The target was YdfG, a bacterial NADP-dependent 3-hydroxy acid dehydrogenase. The site was a patch of loops and helices in which aliphatic and aromatic side chains lay among polar groups and charged residues.

Target sequence: MSLENKVVAVTGASSGIGEAIARELANSGCNVMLAARREERLKSLAQELGDKVAYHVTDVTDAQQVQAMAKAALERFGKVDVLINNAGIMPVSPLIDLKVDDWNKAIDINIRGVLHGIAAVLPHMLDSGSGHIINIGSIASLQALPNFAVYCGTKFAVRAISESLRKETLGKVRVTIIYPGAVESELAEVSNDEKTSSQISESFSHISPTAISRAVRYAIDQPPEVAVSEIVVRPSDQEL

The starting design was a helical minibinder of 79 residues: SRVRREILAALQYFKETTARLAREGELDLRRLMAVYNEAMRRLLKILREHPEYEKLIKAVYFVIFDLHVTNEERIRAAQ

In silico complex, binder last:
């Protein structure tokens, strides 16, 4: 199947997995709307990727901004074939630390941000009789561990929302959730010491963000009657 | 830096301890959780003392999460 001229909107597009997805799909001939909070990173990425890529400064916690992003994609490209809900944050602390503001922020971004994305595109996709919503979950959608309570809770919620949405839209809108494991780009972004970053990367199992972008491309690049519902993407060498 | 070495040491502790227990036939769900909790305790202590390393520590947290999931799956599959 050809990805040429599909229109894809990506939230959280300015770094990490979102950036890798945007690059993968632009390089495959898609028109891409990049949505994220940081204009300078969005503008730079759109300039690099060319005329088929546009951007919209978007805070996913604000439903009106997400609606405006989807409207901008419709005005620029004429349709939205695929929405990728990728924006997210990962709070980590024992619950007793009572970091309530972090909890609220994670709920707003990880849950409400997904719902705002769905709200922005689902009517258009149902009216057209086709569409694809891809949610970036996590292995934290599948298990809960100490210190990750809120993160896991939000990723379990995204899994539940995805399954319910899939059942409501059978035959019209495909729904995919991707469950990444540990992804390398987060380690590279946080270290100013290349030797230390390389030592961490070489010592421990993790995957490139391009492993996720290829999974996204694979899910999109199916015949329209084929839905890839769930993909778990984890390092292959996690033997011990 | 010393802080970066401590962060790496916590992750290495998890990886090496779970691997050793597995080789010895002693890795069960209780011991896996104990090793997880000790590694997380070390990293949370570093985070409290050196919040400038928050992003790196969070990335390492999730590597440990992922490794724990793998070890748990193997323990359950062997039962």
């Amino acid at each position: 199947m050809s990805l040429e001229n599909k229109v894809v909107a990506v939230t959280g597009a300015s770094s990490g997995i979102g950036e890798a997805i945007a690059r993968e799909l632009a390089n495959s001939g898609c028109n891409v709307m990049l949505a994220a909070r940081r204009e300078e990173r969005l503008k730079s990425l759109a300039q690099e990727l060319g005329d088929k890529v546009a951007y919209h400064v978007t805070d996913v916690t604000d439903a009106q901004q997400v609606q405006a992003m989807a409207k901008a994609a419709l005005e620029r490209f004429g349709k939205v074939d695929v929405l990728i809900n990728n924006a997210g944050i990962m709070p980590v602390s024992p619950l007793i630390d009572l970091k309530v503001d972090d909890w609220n922020k994670a709920i707003d971004i990880n849950i409400r941000g997904v719902l705002h994305g769905i709200a922005a595109v689902l009517p258009h996709m149902l009216d057209s009789g086709s569409g694809h919503i891809i949610n970036i979950g996590s292995i934290a959608s599948l298990q809960a561990l100490p210190n990750f309570a809120v993160y896991c809770g939000t990723k379990f919620a995204v899994r539940a929302i995805s399954e319910s949405l899939r059942k409501e839209t059978l035959g019209k809108v495909r729904v995919t959730i991707i469950y990444p494991g540990a992804v390398e780009s987060e380690l590279a972004e946080v270290s100013n010491d290349e030797k230390t970053s390389s030592q961490i990367s070489e010592s421990f199992s993790h995957i490139s963000p391009t492993a996720i972008s290829r999974a996204v491309r694979y899910a999109i690049d199916q015949p329209p009657e084929v839905a890839v519902s769930e993909i778990v993407v984890r390092p292959s060498d996690q033997e011990l | 830096s010393r802080v970066r070495r401590e962060i790496l040491a916590a992750l290495q502790y998890f990886k090496e301890t779970t691997a050793r227990l597995a080789r010895e036939g002693e890795l069960d769900l209780r011991r896996l959780m104990a090793v997880y909790n000790e590694a997380m305790r070390r990293l949370l202590k570093i985070l409290r003392e050196h919040p400038e390393y928050e992003k790196l520590i969070k990335a390492v947290y999730f590597v440990i999460f992922d490794l724990h999931v793998t070890n748990e799956e193997r323990i359950r599959a062997a039962q």

Its third helix made most of the contacts with the site, with the first and second touching neighbouring surfaces. Each round altered the best design so far, called the baseline, and was judged against it. All structures and binding changes were computed, not measured, with each outcome reflecting a model's assessment of the predicted interface.

Round 1 combined M40->N in helix 2 with F65->V in helix 3. M40 had only grazed target N147 and F148, whereas F65 lay among target I139, A140, L145, F148 and C152. Predicted affinity fell sharply, and the starting design remained the baseline. The variant could not be placed reliably on the target, so its contacts were unknown. Valine was probably too small to fill the hydrophobic pocket around the ring, although the asparagine may have contributed.

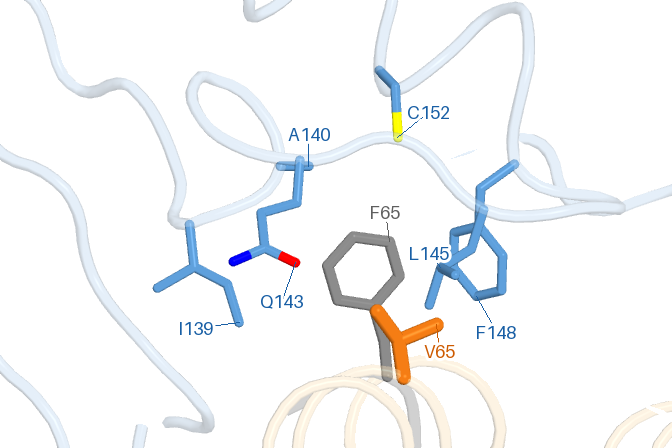
F65->V beside target I139, L145, F148 and C152, with the old side chain in gray, the new one in orange and target residues in blue. Here and below, any dashes link polar atoms that lie close in one sampled model; only those that persist from model to model count as bonds in the text.

Round 2 tried V63->N in helix 3, where the valine brushed target A182, F204 and S205. The variant was predicted to bind about as well as the baseline and was not kept. The asparagine formed a hydrogen bond to the backbone of target S205, which perhaps only repaid the cost of taking an amide out of water.

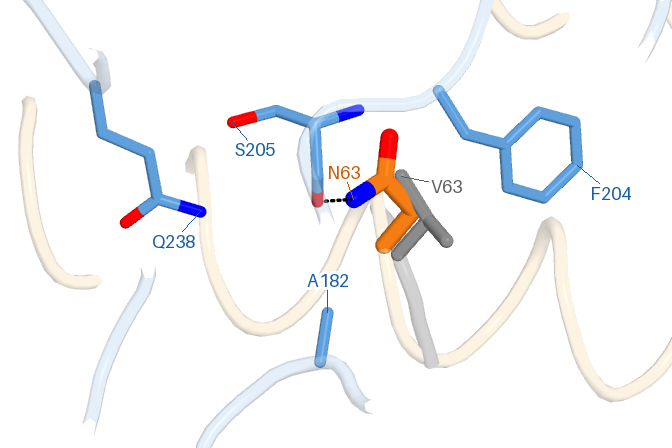
V63->N with target A182, F204 and S205.

Round 3 paired R4->E in helix 1 with L29->P in helix 2. R4 had rested against target T196, while L29 had no lasting contact with the target. The result was a better predicted binder, and both substitutions entered the baseline. E4 stayed against T196 and added a hydrogen bond to it, but also came near the like charge of target D193. Glutamate often stabilizes the beginning of a helix, and proline can stiffen the backbone, so the binder's own fold may have benefited. Neither substitution was tested alone.

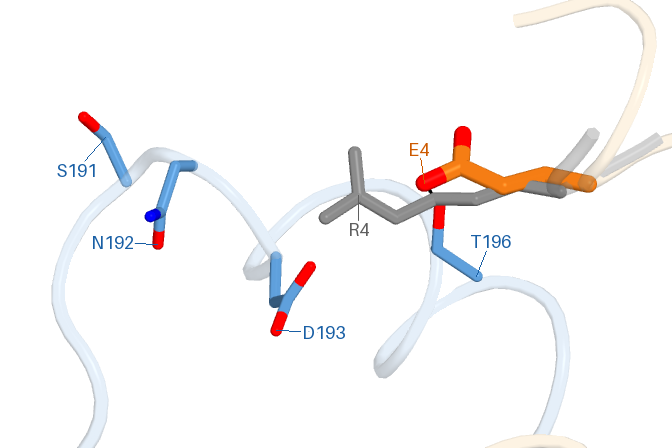
R4->E with target S191, D193 and T196.

In round 4, V69->Y replaced a helix 3 valine that touched target Q143 and R234. This was expected to hurt binding, so the valine stayed. The tyrosine reached the same two residues, but binder E72 lost its hydrogen bond to target Q143, suggesting that the large ring crowded this polar region.

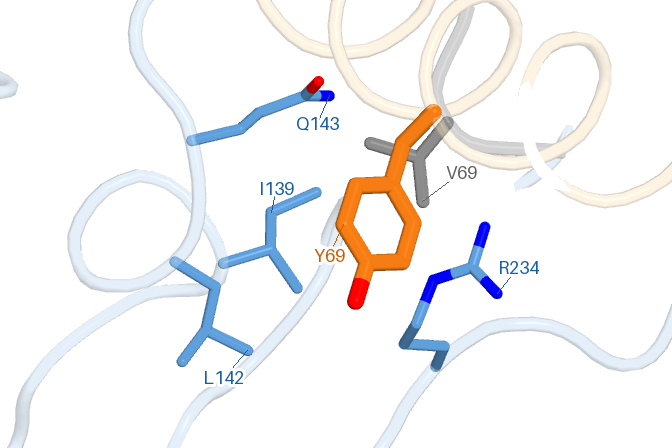
V69->Y with target I139, Q143 and R234.

Round 5 tested V63->L, at a valine that now leaned on target F204. Predicted affinity hardly moved, and the baseline stood. The leucine met target L187 and H206 instead. Elsewhere, binder Q12 and K15 gained contact with target F204 and binder S1 made a backbone hydrogen bond to target D193, while binder L56 lost target I200. The packing seemed to have been redistributed without a net benefit.

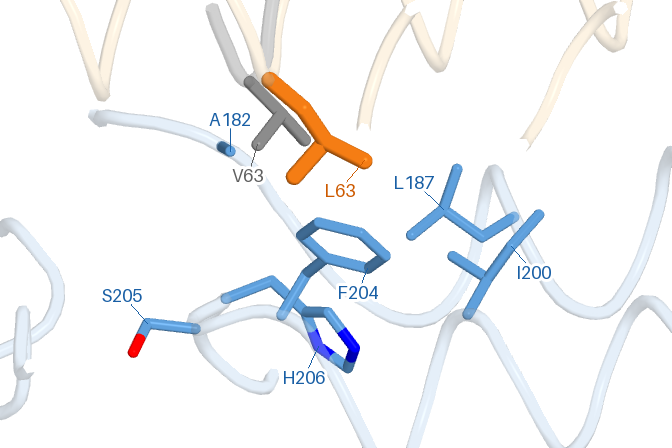
V63->L with target L187, F204 and H206.

Round 6 put V63->I at the same spot beside target F204, keeping the valine's branching and adding a carbon. It was expected neither to help nor to hurt, and was set aside. The isoleucine only skimmed target A182 and F204. Binder K15 again gained F204 as binder L56 lost target I200, so the extra carbon apparently found little to fill.

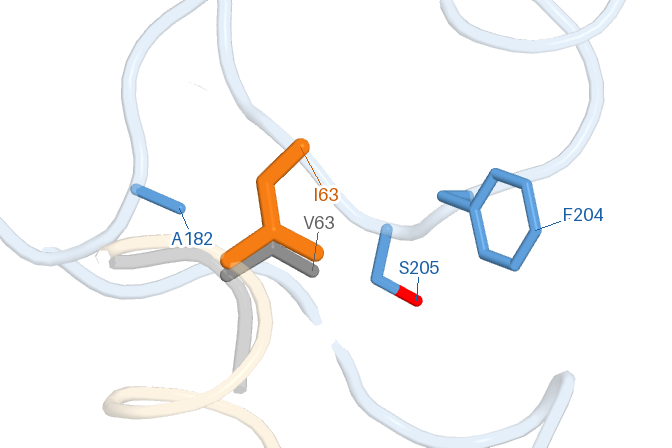
V63->I with target A182, F204 and S205.

Round 7 made the substitution Y61->Q in helix 3, where the tyrosine lay against target V92 and F148. Predicted affinity rose, and Q61 was carried forward. The glutamine retained both neighbours, and binder K58 now also touched target V92. A slimmer, more flexible side chain may have let this stretch of helix settle more comfortably against the target's loops.

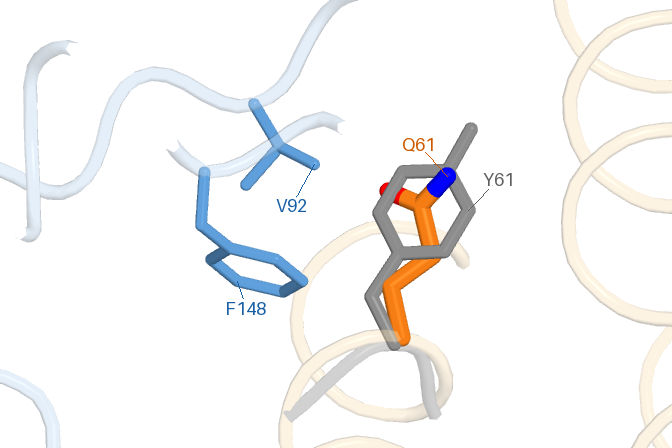
Y61->Q with target V92 and F148.

In round 8, R74->K changed a residue near the end of helix 3 that contacted target L240. Predicted binding was essentially unchanged, and the arginine was retained. The lysine also touched L240, as binder N71 now did, and binder E4 reached target I200. Either long, positively charged side chain appeared adequate here.

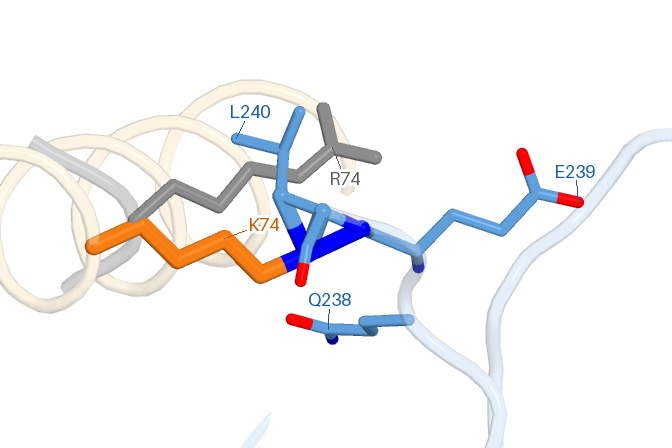
R74->K with target Q238, E239 and L240.

Round 9 brought together L44->N in helix 2 and V63->N. The leucine had sat against target P94 and the valine against target F204. The pair gave a comparable predicted binder and was not adopted. N44 formed a hydrogen bond to target N147, and N63 to the backbone of target S205. These polar contacts may have roughly offset the lost hydrophobic ones.

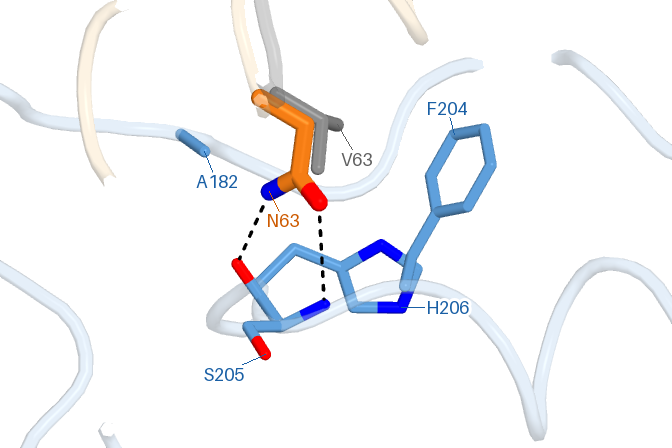
V63->N with target F204, S205 and H206.

Round 10 removed two charges from helix 3 through K58->Q and E73->Y. K58 had touched target V92, and E73 had formed a salt bridge with target R234. The variant was predicted to bind worse and was dropped. Q58 still reached V92 and binder E4 gained a hydrogen bond to target T196, but Y73 made only glancing contact with R234. Loss of the salt bridge was the likelier cause, though the two effects were not separated.

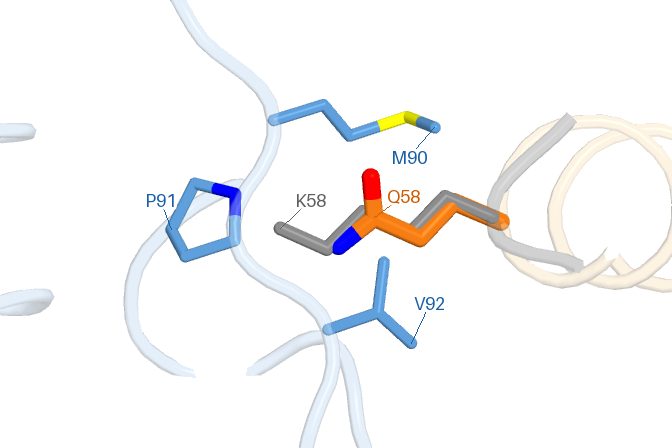
K58->Q with target M90, P91 and V92.

Round 11 applied V63->N alone to the current baseline, replacing the valine next to target F204. Predicted affinity held level, and the valine remained. The asparagine kept F204 and bonded to the backbone of target S205, while binder K58 and R74 gained hydrogen bonds to the backbones of target M90 and E239, respectively. Such bonds compete with water, which may explain why they added so little.

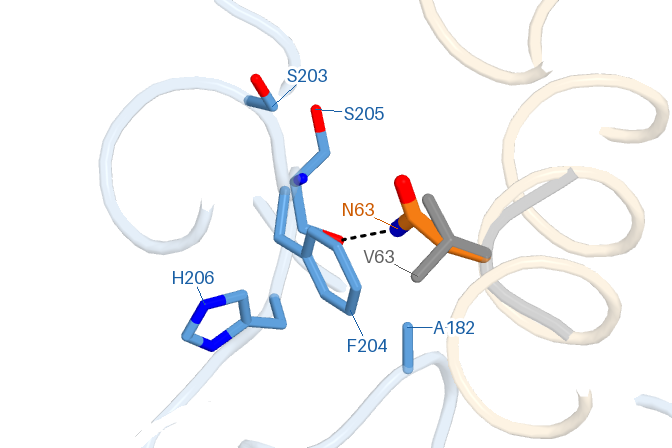
V63->N with target S203, F204 and S205.

Round 12 coupled L67->V with E73->Q in helix 3. L67 had lightly touched target S205 and L240, and E73 was paired with the charge of target R234. This made a poorer predicted binder, and neither substitution was kept. V67 grazed target Q238 and E239, and Q73 held R234 through a hydrogen bond alone. New contacts from binder A22 and N71 to target L240, and from binder R74 to E239, did not compensate. A neutral amide was probably a weak replacement for the carboxylate, although valine's low helix propensity could also have mattered.

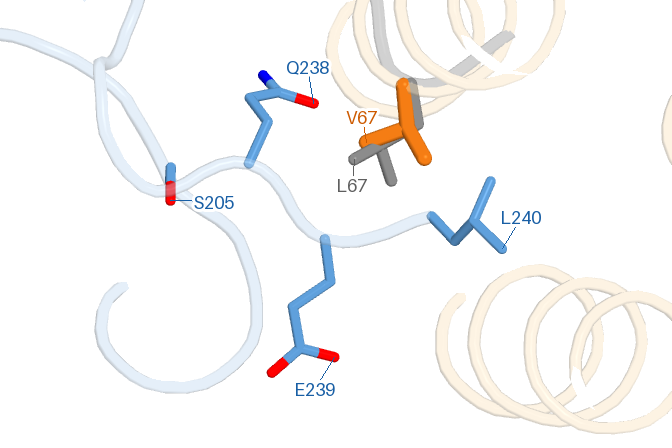
L67->V with target S205, Q238, E239 and L240.

Round 13 joined L11->M in helix 1 to E73->K. The leucine had lain on target S203 and F204, and the glutamate had made its salt bridge to target R234. Predicted affinity fell, leaving the baseline as it was. M11 preserved the leucine's contacts. K73 touched target L240 but put a positive charge near R234, which also lost its contact with binder V69. Exchanging attraction for repulsion was the most plausible explanation, with the methionine's share unknown.

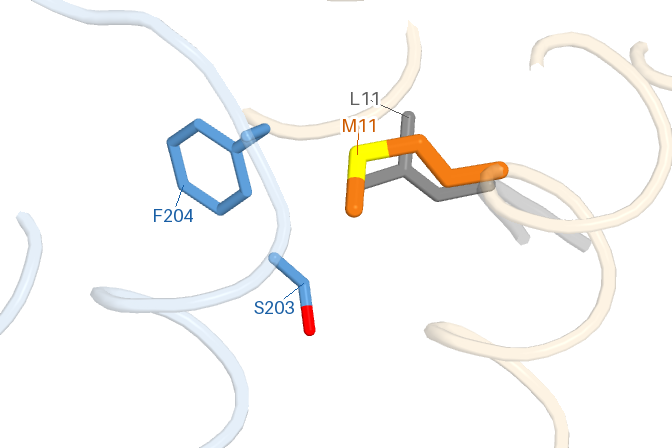
L11->M with target S203 and F204.

Round 14 introduced K58->N and F62->L in helix 3. K58 had contacted target V92, while F62 was enclosed by target M90, I139, F148, G181 and A182. Together they were expected to hurt binding severely, and both were discarded. N58 kept V92, but L62 reached only M90. Binder M40 and D66 also lost their packing against target N147 and A182, respectively, though binder E4 gained a hydrogen bond to target T196. The pattern suggested that leucine could not span the ring's pocket, without excluding a cost from N58.

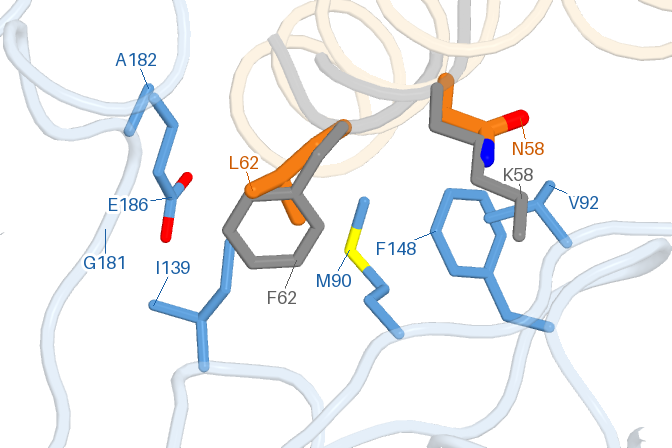
F62->L and K58->N with target M90, V92, I139, F148, G181 and A182.

In round 15, Q61->M was accompanied by E72->D, further along helix 3. Q61 had touched target V92 and F148, and E72 had formed a hydrogen bond to target Q143. There was no appreciable change in predicted binding, so the baseline was retained. M61 kept both contacts, the shorter D72 scarcely reached Q143, and binder M40 lost target N147. The bond to Q143 seemed dispensable, unless the methionine masked its loss.

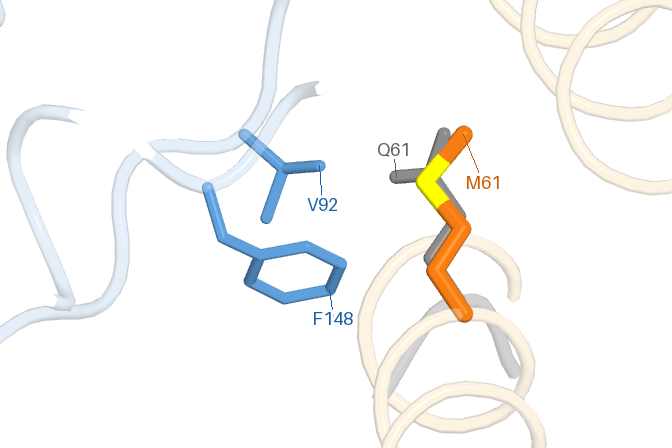
Q61->M with target V92 and F148.

Round 16 tested K55->R and N71->Q, toward opposite ends of helix 3. K55 had a salt bridge with target E186, and N71 just brushed target L240. The variant was predicted to bind much like the baseline and was not taken forward. R55 paired with target E189 instead, and Q71 made no consistent contact. One salt bridge had apparently stood in for another.

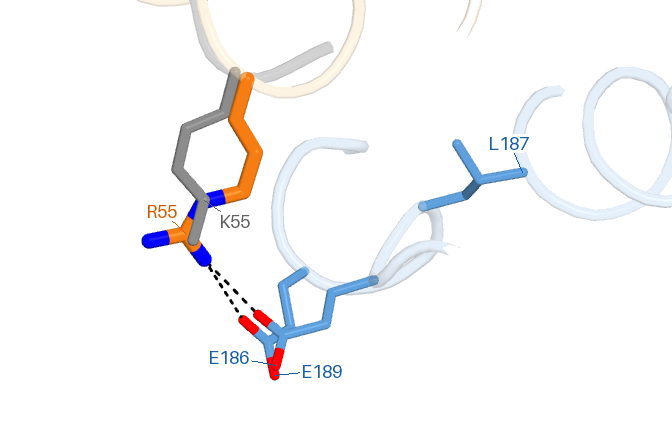
K55->R with target E186, L187 and E189.

Round 17 combined Q61->Y with H68->L in helix 3. The glutamine had rested on target V92 and F148, and the histidine on target L145. The outcome was a much poorer predicted binder, which was rejected. Both new side chains kept those neighbours, but binder K58, F62 and D66 lost their packing against target V92, F148 and A182, respectively. Restoring the tyrosine undid round 7 and may have displaced the helix. The size of the fall suggested that losing the histidine added to the cost.

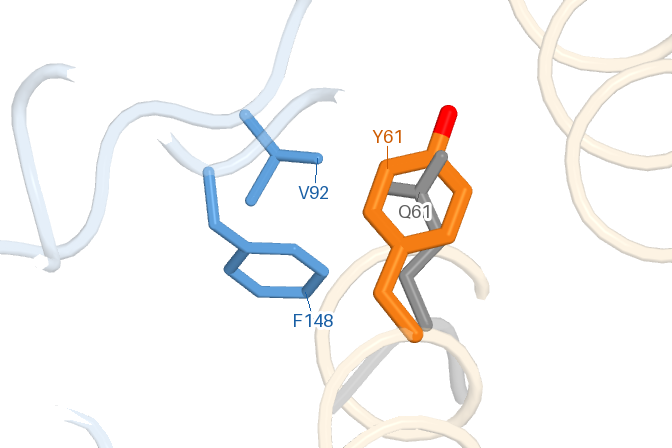
Q61->Y with target V92 and F148.

Round 18 examined L67->M, where the leucine had marginal contact with target S205 and L240. Predicted affinity stayed about the same, and the leucine was kept. The methionine only brushed target Q238, and binder R74 lost its contact with L240. This position seemed too loosely engaged for a longer side chain to matter.

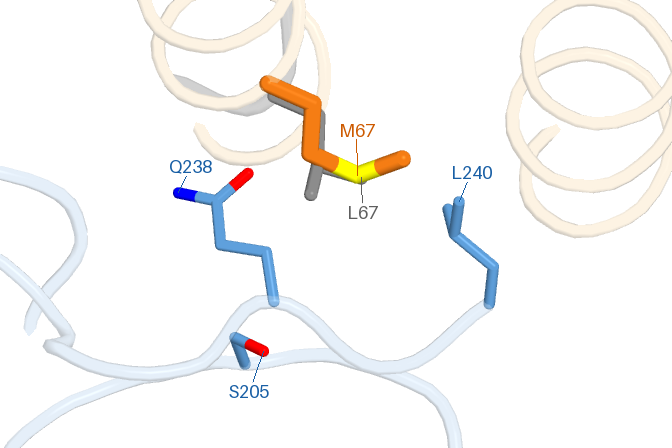
L67->M with target S205, Q238 and L240.

The best design was the baseline established in round 7, carrying R4->E, L29->P and Y61->Q. It was predicted to bind far better than the starting design, and its interface was modelled with confidence.

Final sequence: SRVEREILAALQYFKETTARLAREGELDPRRLMAVYNEAMRRLLKILREHPEYEKLIKAVQFVIFDLHVTNEERIRAAQ

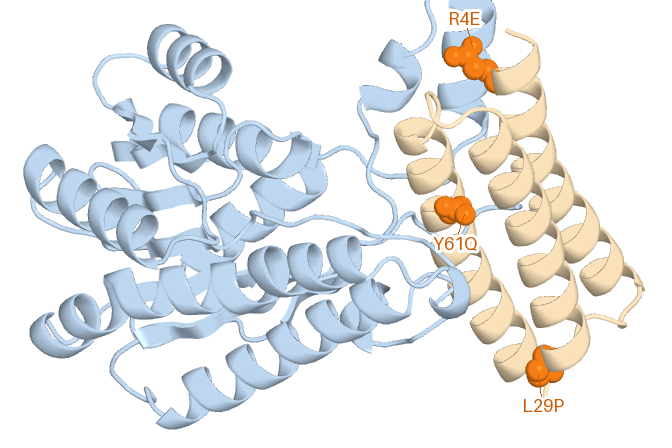
The final complex, with the target in pale blue, the binder in pale orange and the substituted side chains E4, P29 and Q61 as orange spheres.

Overall, the predictions favored a third helix with phenylalanines at binder positions 62 and 65, filling the hydrophobic surface around target I139 and F148. They also favored acidic side chains facing target R234, which formed salt bridges with binder D66 and E73. Shrinking either ring accompanied a large predicted loss, and every variant lacking E73 was a poorer predicted binder, although each of these tests included a second substitution and D66 was never varied. Supporting contacts came from binder L8 and L11 on target F204, and from binder M33 and Y36 on target P146.

Around that core, the predictions preferred glutamine to tyrosine at binder position 61, with methionine apparently tolerated, and a compact valine to tyrosine at 69. They supported keeping E4 and P29 together and, less certainly, H68. Position 63 accepted leucine, isoleucine or asparagine without predicted gain, and conservative substitutions at 55, 67, 71, 72 and 74 made little difference. The changes the predictions argued against were smaller side chains at 62 and 65, bulky rings at 61 and 69, and a neutral or positive residue at 73.